Biochemist: The target is a methyltransferase domain-containing protein from Campylobacterales: MNLIQFQKTKSRNMAQKDKEKWDKKYNETPRLMKDRTPSPKVVEAIQYTRGKKALEIACGTGRNSIFLAENRFEVEAFDISEVAINHLKKQNIKNLTAIQKDLENFDIEKNSFDLIVQTNYLDRKIFPNLKEALKKDGIIVIETYMNHKENEKPPSNPLFLLKENELKEIFSDFEIIKYDEYFNEKHELYKMRKQAIIAKKL

The starting binder is a nanobody, numbered sequentially rather than by an antibody scheme: QVQLQESGGGLVQPGGSLRLSCIASGRTSSINATGWFRQVPGKERTFVSGITSYKGFKYYVNSVKGRFTISRDRAKNTVYLQMNSLKPEDTAVYYCAAAVTPNKLDYWGQGTQVTVSS

Here is the predicted structure of the unmutated complex.
Amino acid sequence: MNLIQFQKTKSRNMAQKDKEKWDKKYNETPRLMKDRTPSPKVVEAIQYTRGKKALEIACGTGRNSIFLAENRFEVEAFDISEVAINHLKKQNIKNLTAIQKDLENFDIEKNSFDLIVQTNYLDRKIFPNLKEALKKDGIIVIETYMNHKENEKPPSNPLFLLKENELKEIFSDFEIIKYDEYFNEKHELYKMRKQAIIAKKL
Amino acid sequence: QVQLQESGGGLVQPGGSLRLSCIASGRTSSINATGWFRQVPGKERTFVSGITSYKGFKYYVNSVKGRFTISRDRAKNTVYLQMNSLKPEDTAVYYCAAAVTPNKLDYWGQGTQVTVSS
Repeated sequence: MNLIQFQKTKSRNMAQKDKEKWDKKYNETPRLMKDRTPSPKVVEAIQYTRGKKALEIACGTGRNSIFLAENRFEVEAFDISEVAINHLKKQNIKNLTAIQKDLENFDIEKNSFDLIVQTNYLDRKIFPNLKEALKKDGIIVIETYMNHKENEKPPSNPLFLLKENELKEIFSDFEIIKYDEYFNEKHELYKMRKQAIIAKKL
Repeated sequence: QVQLQESGGGLVQPGGSLRLSCIASGRTSSINATGWFRQVPGKERTFVSGITSYKGFKYYVNSVKGRFTISRDRAKNTVYLQMNSLKPEDTAVYYCAAAVTPNKLDYWGQGTQVTVSS
């Protein structure tokens, strides 16, 4: 999703309010419902992945999950938005299971996934659970927004975005295959800095 | 589910120091980040400093960099804000807040007054 727009419209304190916000956003933004290409970081990450069991956190309408399913992964994809999940379910992709879920109550099976994908989403409390959910030698790929002086729409609360080097430090106990910080040159609504990591569990 | 309690505010002359404390209780393992915010009457709360729960990354608004230091004691579930070289414009009610839900400050303390006056 779009953490920047969430921060501009933020007004409520409940997981149900987050669901309602995102459901409304998907309903009101037809282009979010169209087929979208996967993140280049996700495309790159499958090259390092041994095995075919994948998890996507905050999948939206499924741009990454659909790509993974097309590459023969068995995919579990989670999002809080019922609108986004229902849109993804209508695609009837047999090796993709789309699940509407409040990610605050994240309970995922340990040592179960060869690949974990998280784009445009940040919840620091789930990183330990994501690490435990990976099999040995499993791959995690994360790409999301970070704080930077040149961000066009910085949040009023900088805790909502990554700090420089944060993912590299979070995964310092993994083998870091790739770490990048860059501006989103693809024209999303606003110029914003991204941070991405591809890391292997040892 | 998370309770926050601030302490350490007071009256101090310009150039003085104060140390604020924020003690967390309840389901503290659910906290993503803890931040300090301040509010002047009639205005909205603004960010001062924050620390993430995982790996302890620290953030400061530019106006306090070099003067304020955020730290934590994990054993005591306490986050500190050491405020040095205080200026009259630092006068405000200081609030501790905890982010549990992504992009949300779910829990707030009661606030502690800091007054910098000559």

Where does it sit?

Structural biologist: Across the target's Tyr121–Lys131 and Asn157–Ile170 stretches, where hydrophobic Leu159, Phe160 and Ile170 lie among charged residues. Every structure and effect here comes from a computed prediction, not a measurement.

Biochemist: Take Asn32Tyr/Lys55Leu/Lys58Thr. Asn32 hydrogen-bonds to target Asp123 and the Arg124 backbone, Lys55 rests on target Ile170, and Lys58's backbone bonds to target Lys163. Does the binder become less sticky?

Structural biologist: Yes, it is predicted to be less sticky than the start. No reliable pose emerges, and the substitutions' effects cannot be separated.

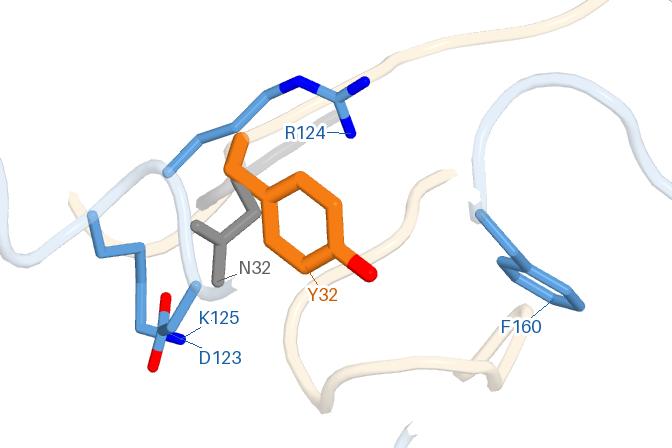
Asn32Tyr near target Asp123, Arg124 and Lys125, with old side chains gray, new ones orange and target residues blue. These views use one predicted model apiece and draw its polar contacts as dashes; the text counts only contacts that most of the models share.

Biochemist: In CDR2, Tyr54 lies against target Phe127, Pro128 and Ile170 and hydrogen-bonds to Lys131. Does Tyr54Trp make the association less stable?

Structural biologist: Yes, less stable in the prediction, with no dependable pose. Tryptophan may be too bulky here, and it lacks tyrosine's hydroxyl for bonding to the lysine.

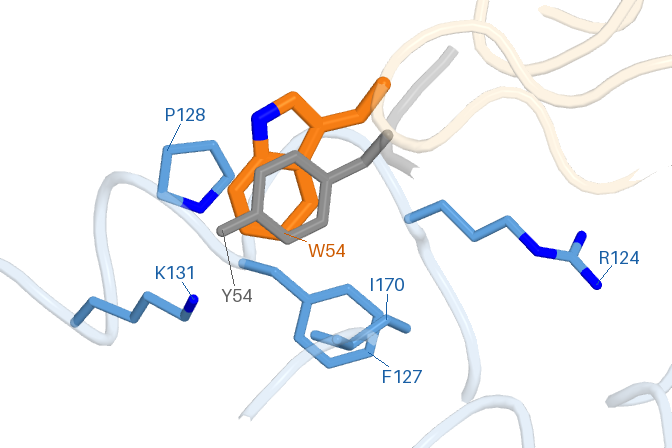
Tyr54Trp beside target Phe127, Pro128, Lys131 and Ile170.

Biochemist: What is the verdict on Asn32Tyr alone, replacing the CDR1 residue bonded to target Asp123 and Arg124?

Structural biologist: Neutral, as modelled, so the start remains the running best. Tyrosine gives up the hydrogen bonds but covers target Asp123, Arg124 and Lys125, apparently an even trade.

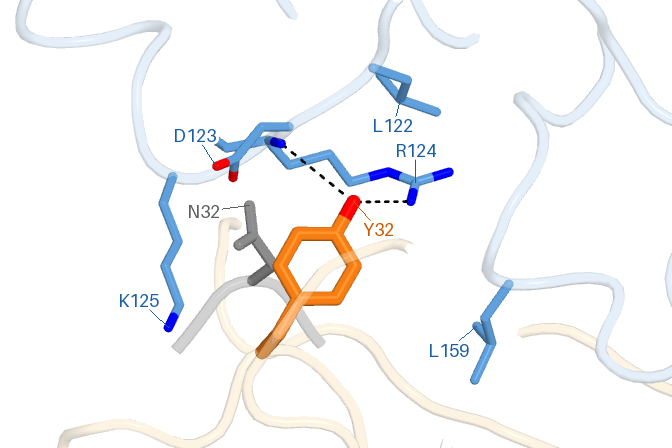
Asn32Tyr alongside target Asp123, Arg124 and Lys125.

Biochemist: Consider Ala33Pro/Lys55Gly/Lys58Thr/Asn103Thr. Ala33 touches target Leu159, the lysines meet target Ile170 and Lys163, and Asn103 grazes target Leu3 and Phe160. A weaker or stronger partner?

Structural biologist: Weaker, the prediction suggests, and its placement is uncertain. Both designs containing Lys58Thr fare poorly, but neither isolates it.

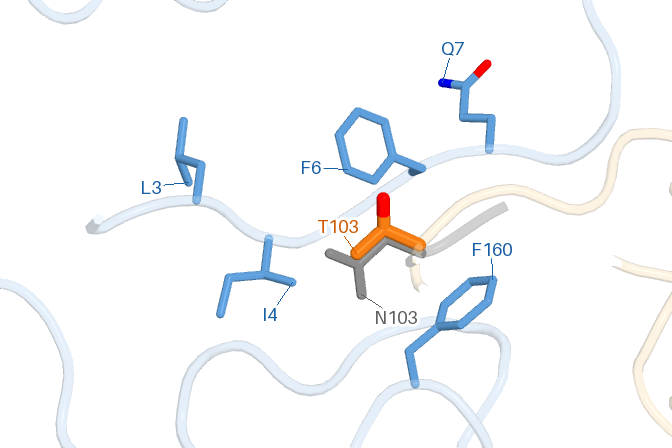
Asn103Thr near target Leu3, Ile4 and Phe160.

Biochemist: Phe57 lies on target Glu166, Glu169 and Ile170, while Ile51 brushes target Leu159 and Lys104 brushes Met14 and Phe160. Is Ile51Ser/Phe57Asp/Lys104Asn good or bad for binding?

Structural biologist: Predicted to be bad, with no trustworthy pose. Aspartate facing the target's glutamates could be repelled, though the other substitutions may contribute.

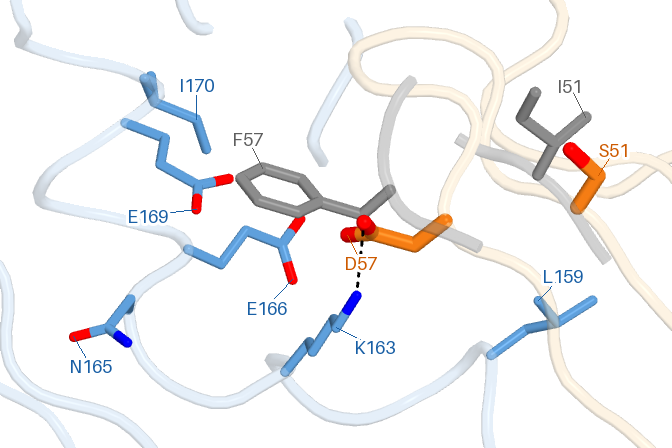
Phe57Asp and Ile51Ser with target Leu159, Glu166, Glu169 and Ile170.

Biochemist: In CDR3, Pro102 sits against target Tyr121 and Asp123. Would Pro102Leu count as affinity-maturing?

Structural biologist: Yes, predicted affinity rises, making this the running best. The pose shifts: Leu102 reaches target Asp18 and Trp22, and binder Ala99 meets target Phe160. A longer aliphatic side chain and freer backbone may help the loop settle.

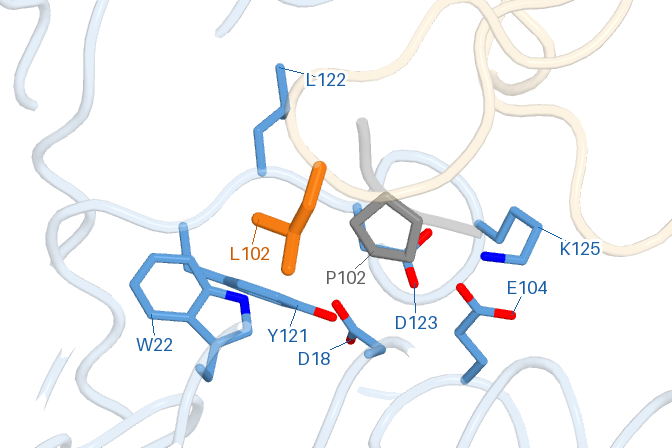
Pro102Leu amid target Asp18, Trp22, Tyr121 and Asp123.

Biochemist: Ser30 skims target Glu104 and Lys125, Gly50 skims Leu159, and Ala99 contacts Phe160. Does Ser30Gln/Gly50Ile/Ala99Lys lose stickiness?

Structural biologist: Yes, a great deal in the model, which cannot place it reliably. Larger side chains at binder positions 50 and 99, one of them charged, might crowd the target's hydrophobic patch.

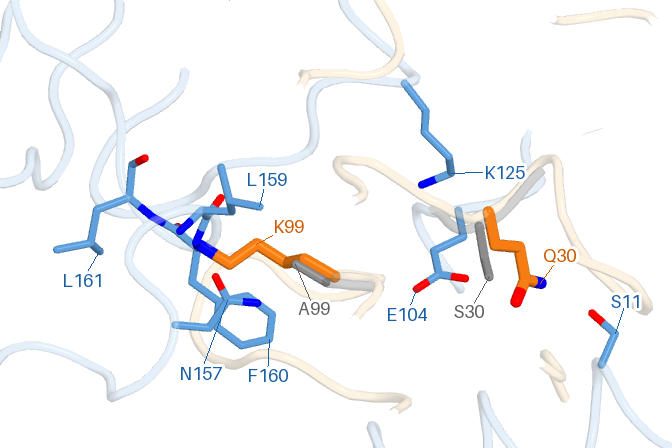
Ala99Lys and Ser30Gln laid onto the earlier pose, near target Glu104, Lys125 and Phe160.

Biochemist: Does Phe57Met, replacing the ring against target Glu166, Glu169 and Ile170, destabilize the association?

Structural biologist: No, the computed association is more stable, and it becomes the running best. Met57 keeps contact with the glutamates, while binder Thr101 and Asn103 gain hydrogen bonds to target backbone. A flexible, uncharged chain may fit this acidic surface better than a rigid ring.

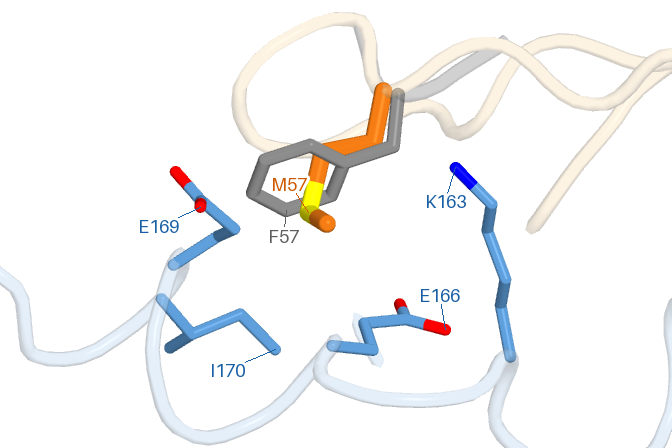
Phe57Met beside target Glu166, Glu169 and Ile170.

Biochemist: Ser30 is close to target Glu104, and Ser53 to Arg124 and Lys125. Thr101 bonds to the target's Leu122 backbone, and Asp106 touches its Phe160. Your verdict on Ser30Arg/Ser53Lys/Thr101Tyr/Asp106Glu?

Structural biologist: Detrimental, by prediction. Arg30 forms a salt bridge with target Glu104, but Tyr101 loses the backbone bond, Glu106 moves to target Met14, and Lys53 finds no lasting partner. The losses seem to outweigh the bridge.

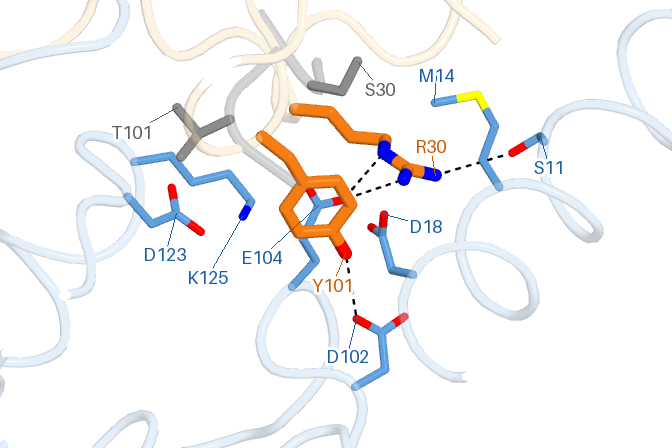
Thr101Tyr and Ser30Arg near target Ser11, Glu104 and Asp123.

Biochemist: Leu102 now lies against target Met14, Ala15, Asp18 and Glu104. Is the Leu102Phe variant a weaker or stronger partner?

Structural biologist: Far weaker, it appears from the model. Phe102 contacts target Tyr121 instead, and binder Thr101 loses its backbone bond to target Leu122. The rigid ring probably cannot fit where leucine does.

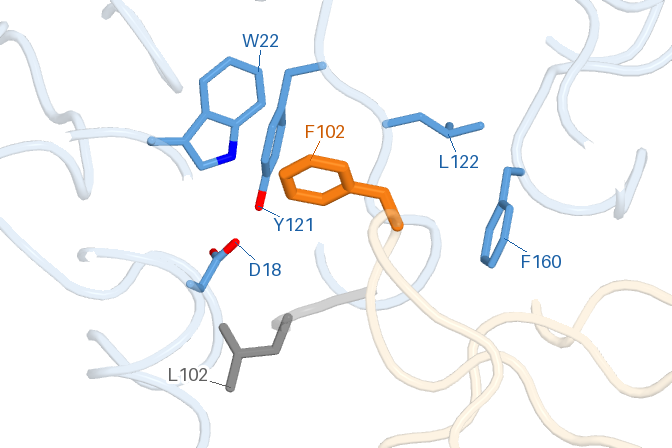
Leu102Phe near target Asp18, Trp22 and Tyr121, with the old binder laid onto the new pose.

Biochemist: Ala33 touches target Leu159, Lys55 is near the like-charged target Lys131, Asn103 bonds to the target's Met14 and Asp18 backbone, and Leu105 grazes its Phe160. Good or bad: Ala33Pro/Lys55Val/Asn103Ser/Leu105Phe?

Structural biologist: Good for predicted binding, and all are carried forward. In a shifted pose, Pro33 covers target Leu159 and Phe160, Phe105 meets Asn157 and Phe160, and Val55 meets Glu169 and Ile170. Ser103's backbone bonds to target Ser156. Better hydrophobic coverage and less repulsion plausibly help, though the credit cannot be divided.

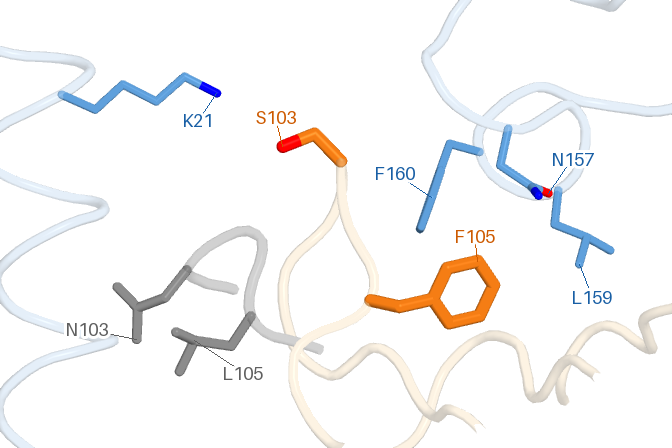
Asn103Ser and Leu105Phe near target Asn157, Leu159 and Phe160, with the old binder laid onto the new pose.

Biochemist: In this pose Leu102 rests on target Tyr121 and Asp123. Would Leu102Gly mature affinity?

Structural biologist: No, it sharply erodes predicted affinity and leaves no credible pose. Glycine removes the side chain and probably loosens CDR3. Together with the phenylalanine result, that suggests a need for intermediate bulk.

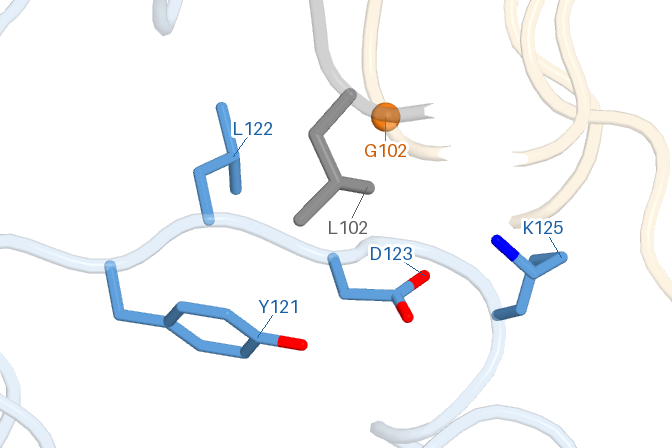
Leu102Gly laid onto the earlier pose, beside target Tyr121 and Asp123.

Biochemist: Ser30 now hydrogen-bonds to target Glu104, Gly56 has no steady partner, and binder Lys104 brushes target Phe160. Is Ser30Arg/Gly56Asp/Lys104Tyr less sticky?

Structural biologist: No, it is expected to be stickier and becomes the running best. Arg30 makes a salt bridge to target Glu104, while Asp56 and Tyr104 contribute little contact. The bridge may help, but it also appears in an earlier unfavorable design, so context matters.

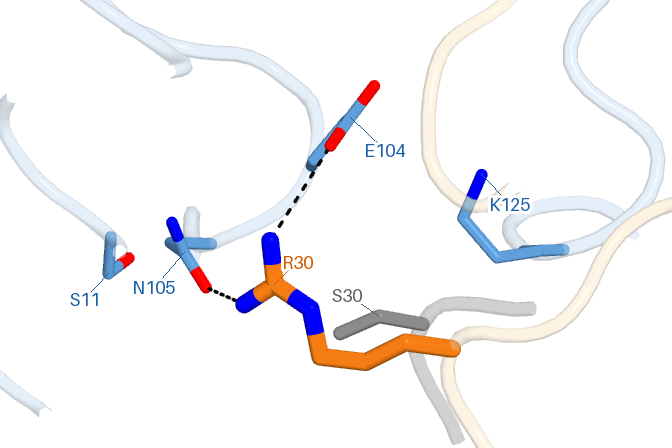
Ser30Arg near target Ser11, Glu104 and Lys125.

Biochemist: Lys58's backbone bonds to target Lys163. Tyr59 bonds to target Asn147 and the Leu161 and Lys163 backbone, Ala99 touches target Phe160, and Thr101 target Met14. Does Lys58Pro/Tyr59His/Ala99Pro/Thr101Pro make the association less stable?

Structural biologist: Yes, modelled stability drops, and the pose shifts. Pro58 and Pro99 retain their predecessors' contacts, and Pro101 moves to target Asp123. His59 loses tyrosine's hydrogen bonds, perhaps for lack of reach, although the prolines could also distort the loops.

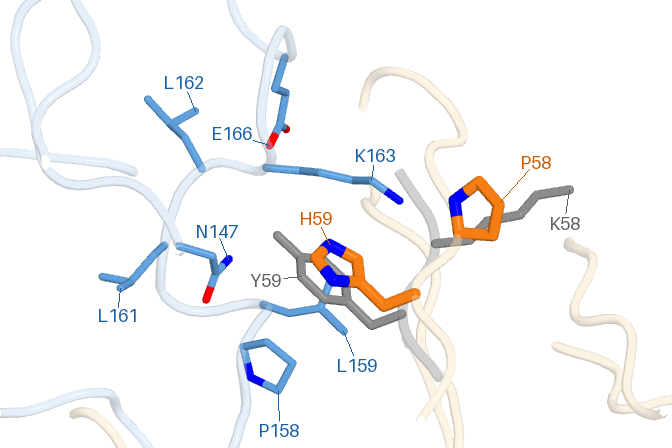
Tyr59His and Lys58Pro with target Asn147, Leu159, Leu161 and Lys163.

Biochemist: Arg30 pairs with target Glu104, Asn32 touches target Arg124 and Lys125, Pro33 covers Leu159 and Phe160, and Thr52 meets Arg124. What is the verdict on Arg30Gln/Asn32Phe/Pro33Phe/Thr52Glu?

Structural biologist: Strongly detrimental in the prediction, with no settled pose. Glutamine cannot form the salt bridge, and the added rings may overcrowd CDR1, but no cause is isolated.

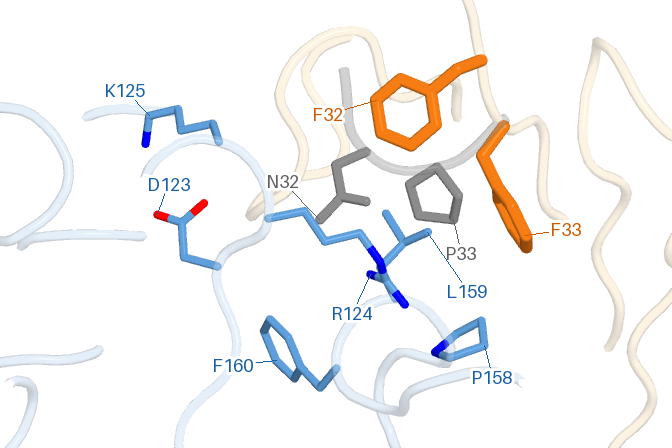
Pro33Phe and Asn32Phe near target Arg124, Lys125, Leu159 and Phe160.

Biochemist: Ile31 grazes target Lys125, Asn32 contacts target Arg124 and Lys125, and Thr101 touches target Met14. Does Ile31Ser/Asn32Tyr/Thr101Gly give a weaker or stronger partner?

Structural biologist: Stronger, as computed, so it becomes the running best. Tyr32 lies on target Lys125 and binder Val55 gains target Glu166, while Ser31 and Gly101 have no lasting contacts. That hardly explains the gain, especially as Asn32Tyr alone is neutral in the starting design.

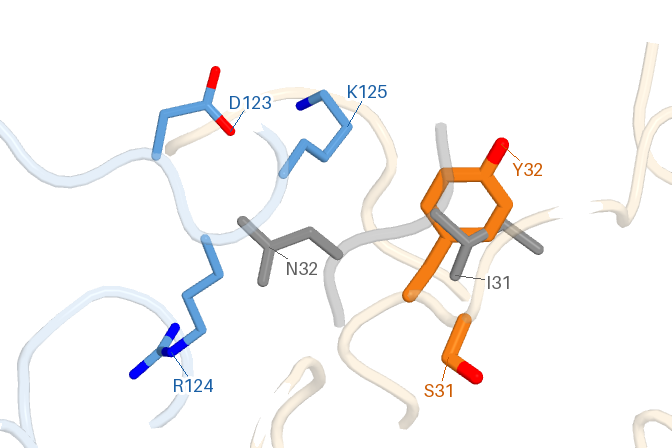
Asn32Tyr and Ile31Ser beside target Asp123, Arg124 and Lys125.

Biochemist: Tyr59 bonds to target Asn147 and Lys163 and covers Pro158 and Leu159. Ala99 meets target Phe160, and Leu102 meets Tyr121 and Asp123. Is Tyr59Gly/Ala99Leu/Leu102Val good or bad for binding?

Structural biologist: Very bad, the prediction says, and no pose is convincing. Removing tyrosine's ring and shortening leucine probably leave gaps, while Leu99 may be too large.

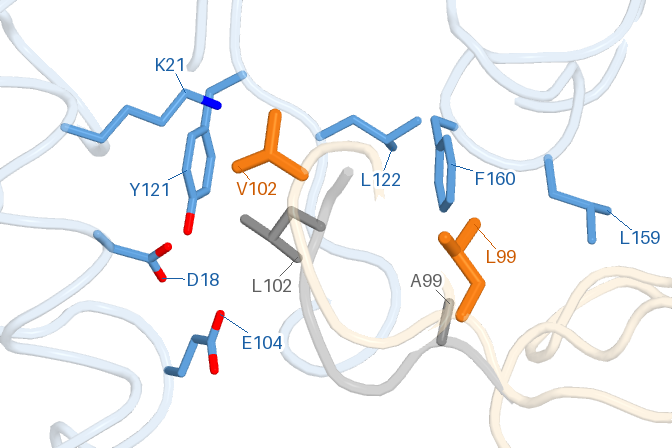
Leu102Val and Ala99Leu laid onto the earlier pose, near target Tyr121, Leu159 and Phe160.

Biochemist: Thr52 touches target Arg124, Tyr54 spans target Phe127, Pro128, Lys131 and Ile170, and Tyr59 bonds to target Asn147 and Lys163. Would Thr52Leu/Tyr54Ser/Tyr59Phe be affinity-maturing?

Structural biologist: No, expected affinity falls steeply, and the pose is unresolved. Losing the ring at 54 and the hydroxyl at 59 could each hurt, as could the bulkier Leu52.

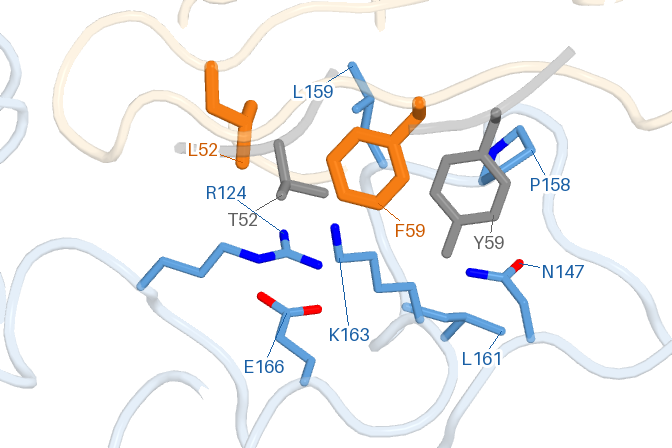
Tyr59Phe and Thr52Leu with target Arg124, Asn147, Leu159 and Lys163.

Biochemist: Which design is best overall?

Structural biologist: The one carrying Ser30Arg/Ile31Ser/Asn32Tyr/Ala33Pro/Lys55Val/Gly56Asp/Phe57Met/Thr101Gly/Pro102Leu/Asn103Ser/Lys104Tyr/Leu105Phe. It is predicted to bind far better than the start, with a confidently modelled interface: QVQLQESGGGLVQPGGSLRLSCIASGRTSRSYPTGWFRQVPGKERTFVSGITSYVDMKYYVNSVKGRFTISRDRAKNTVYLQMNSLKPEDTAVYYCAAAVGLSYFDYWGQGTQVTVSS

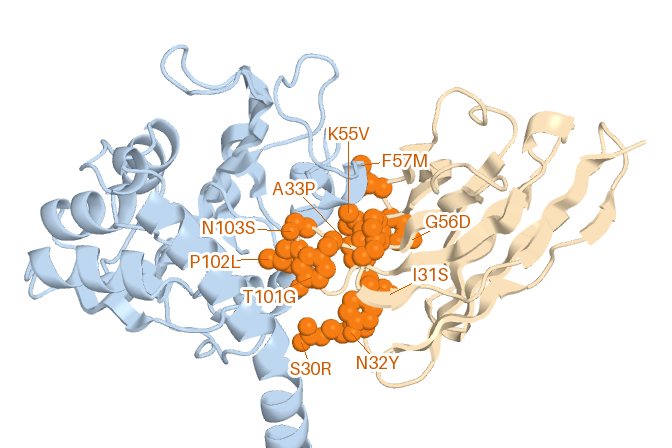
The final complex, target pale blue and binder pale orange, with side chains that differ from the start as orange spheres.

Biochemist: So what does this target want from a binder?

Structural biologist: The predictions favor tyrosines at binder positions 54 and 59, combining ring contact with hydrogen bonds, the former to target Lys131 and the latter to target Asn147 and Lys163. They favor leucine at 102, against target Tyr121 and Asp123, and flexible, uncharged methionine at 57, beside target Glu166.

With evidence only from combined substitutions, they also favor covering the target's Leu159–Phe160 patch with Pro33, a small Ala99 and aromatic Phe105, and placing valine rather than lysine at 55, near target Ile170.

The clearest things to avoid are tryptophan at binder position 54 and glycine or phenylalanine at 102. Less certainly, the predictions disfavor aspartate at 57, larger residues at 52 or 99, and any replacement of Tyr59.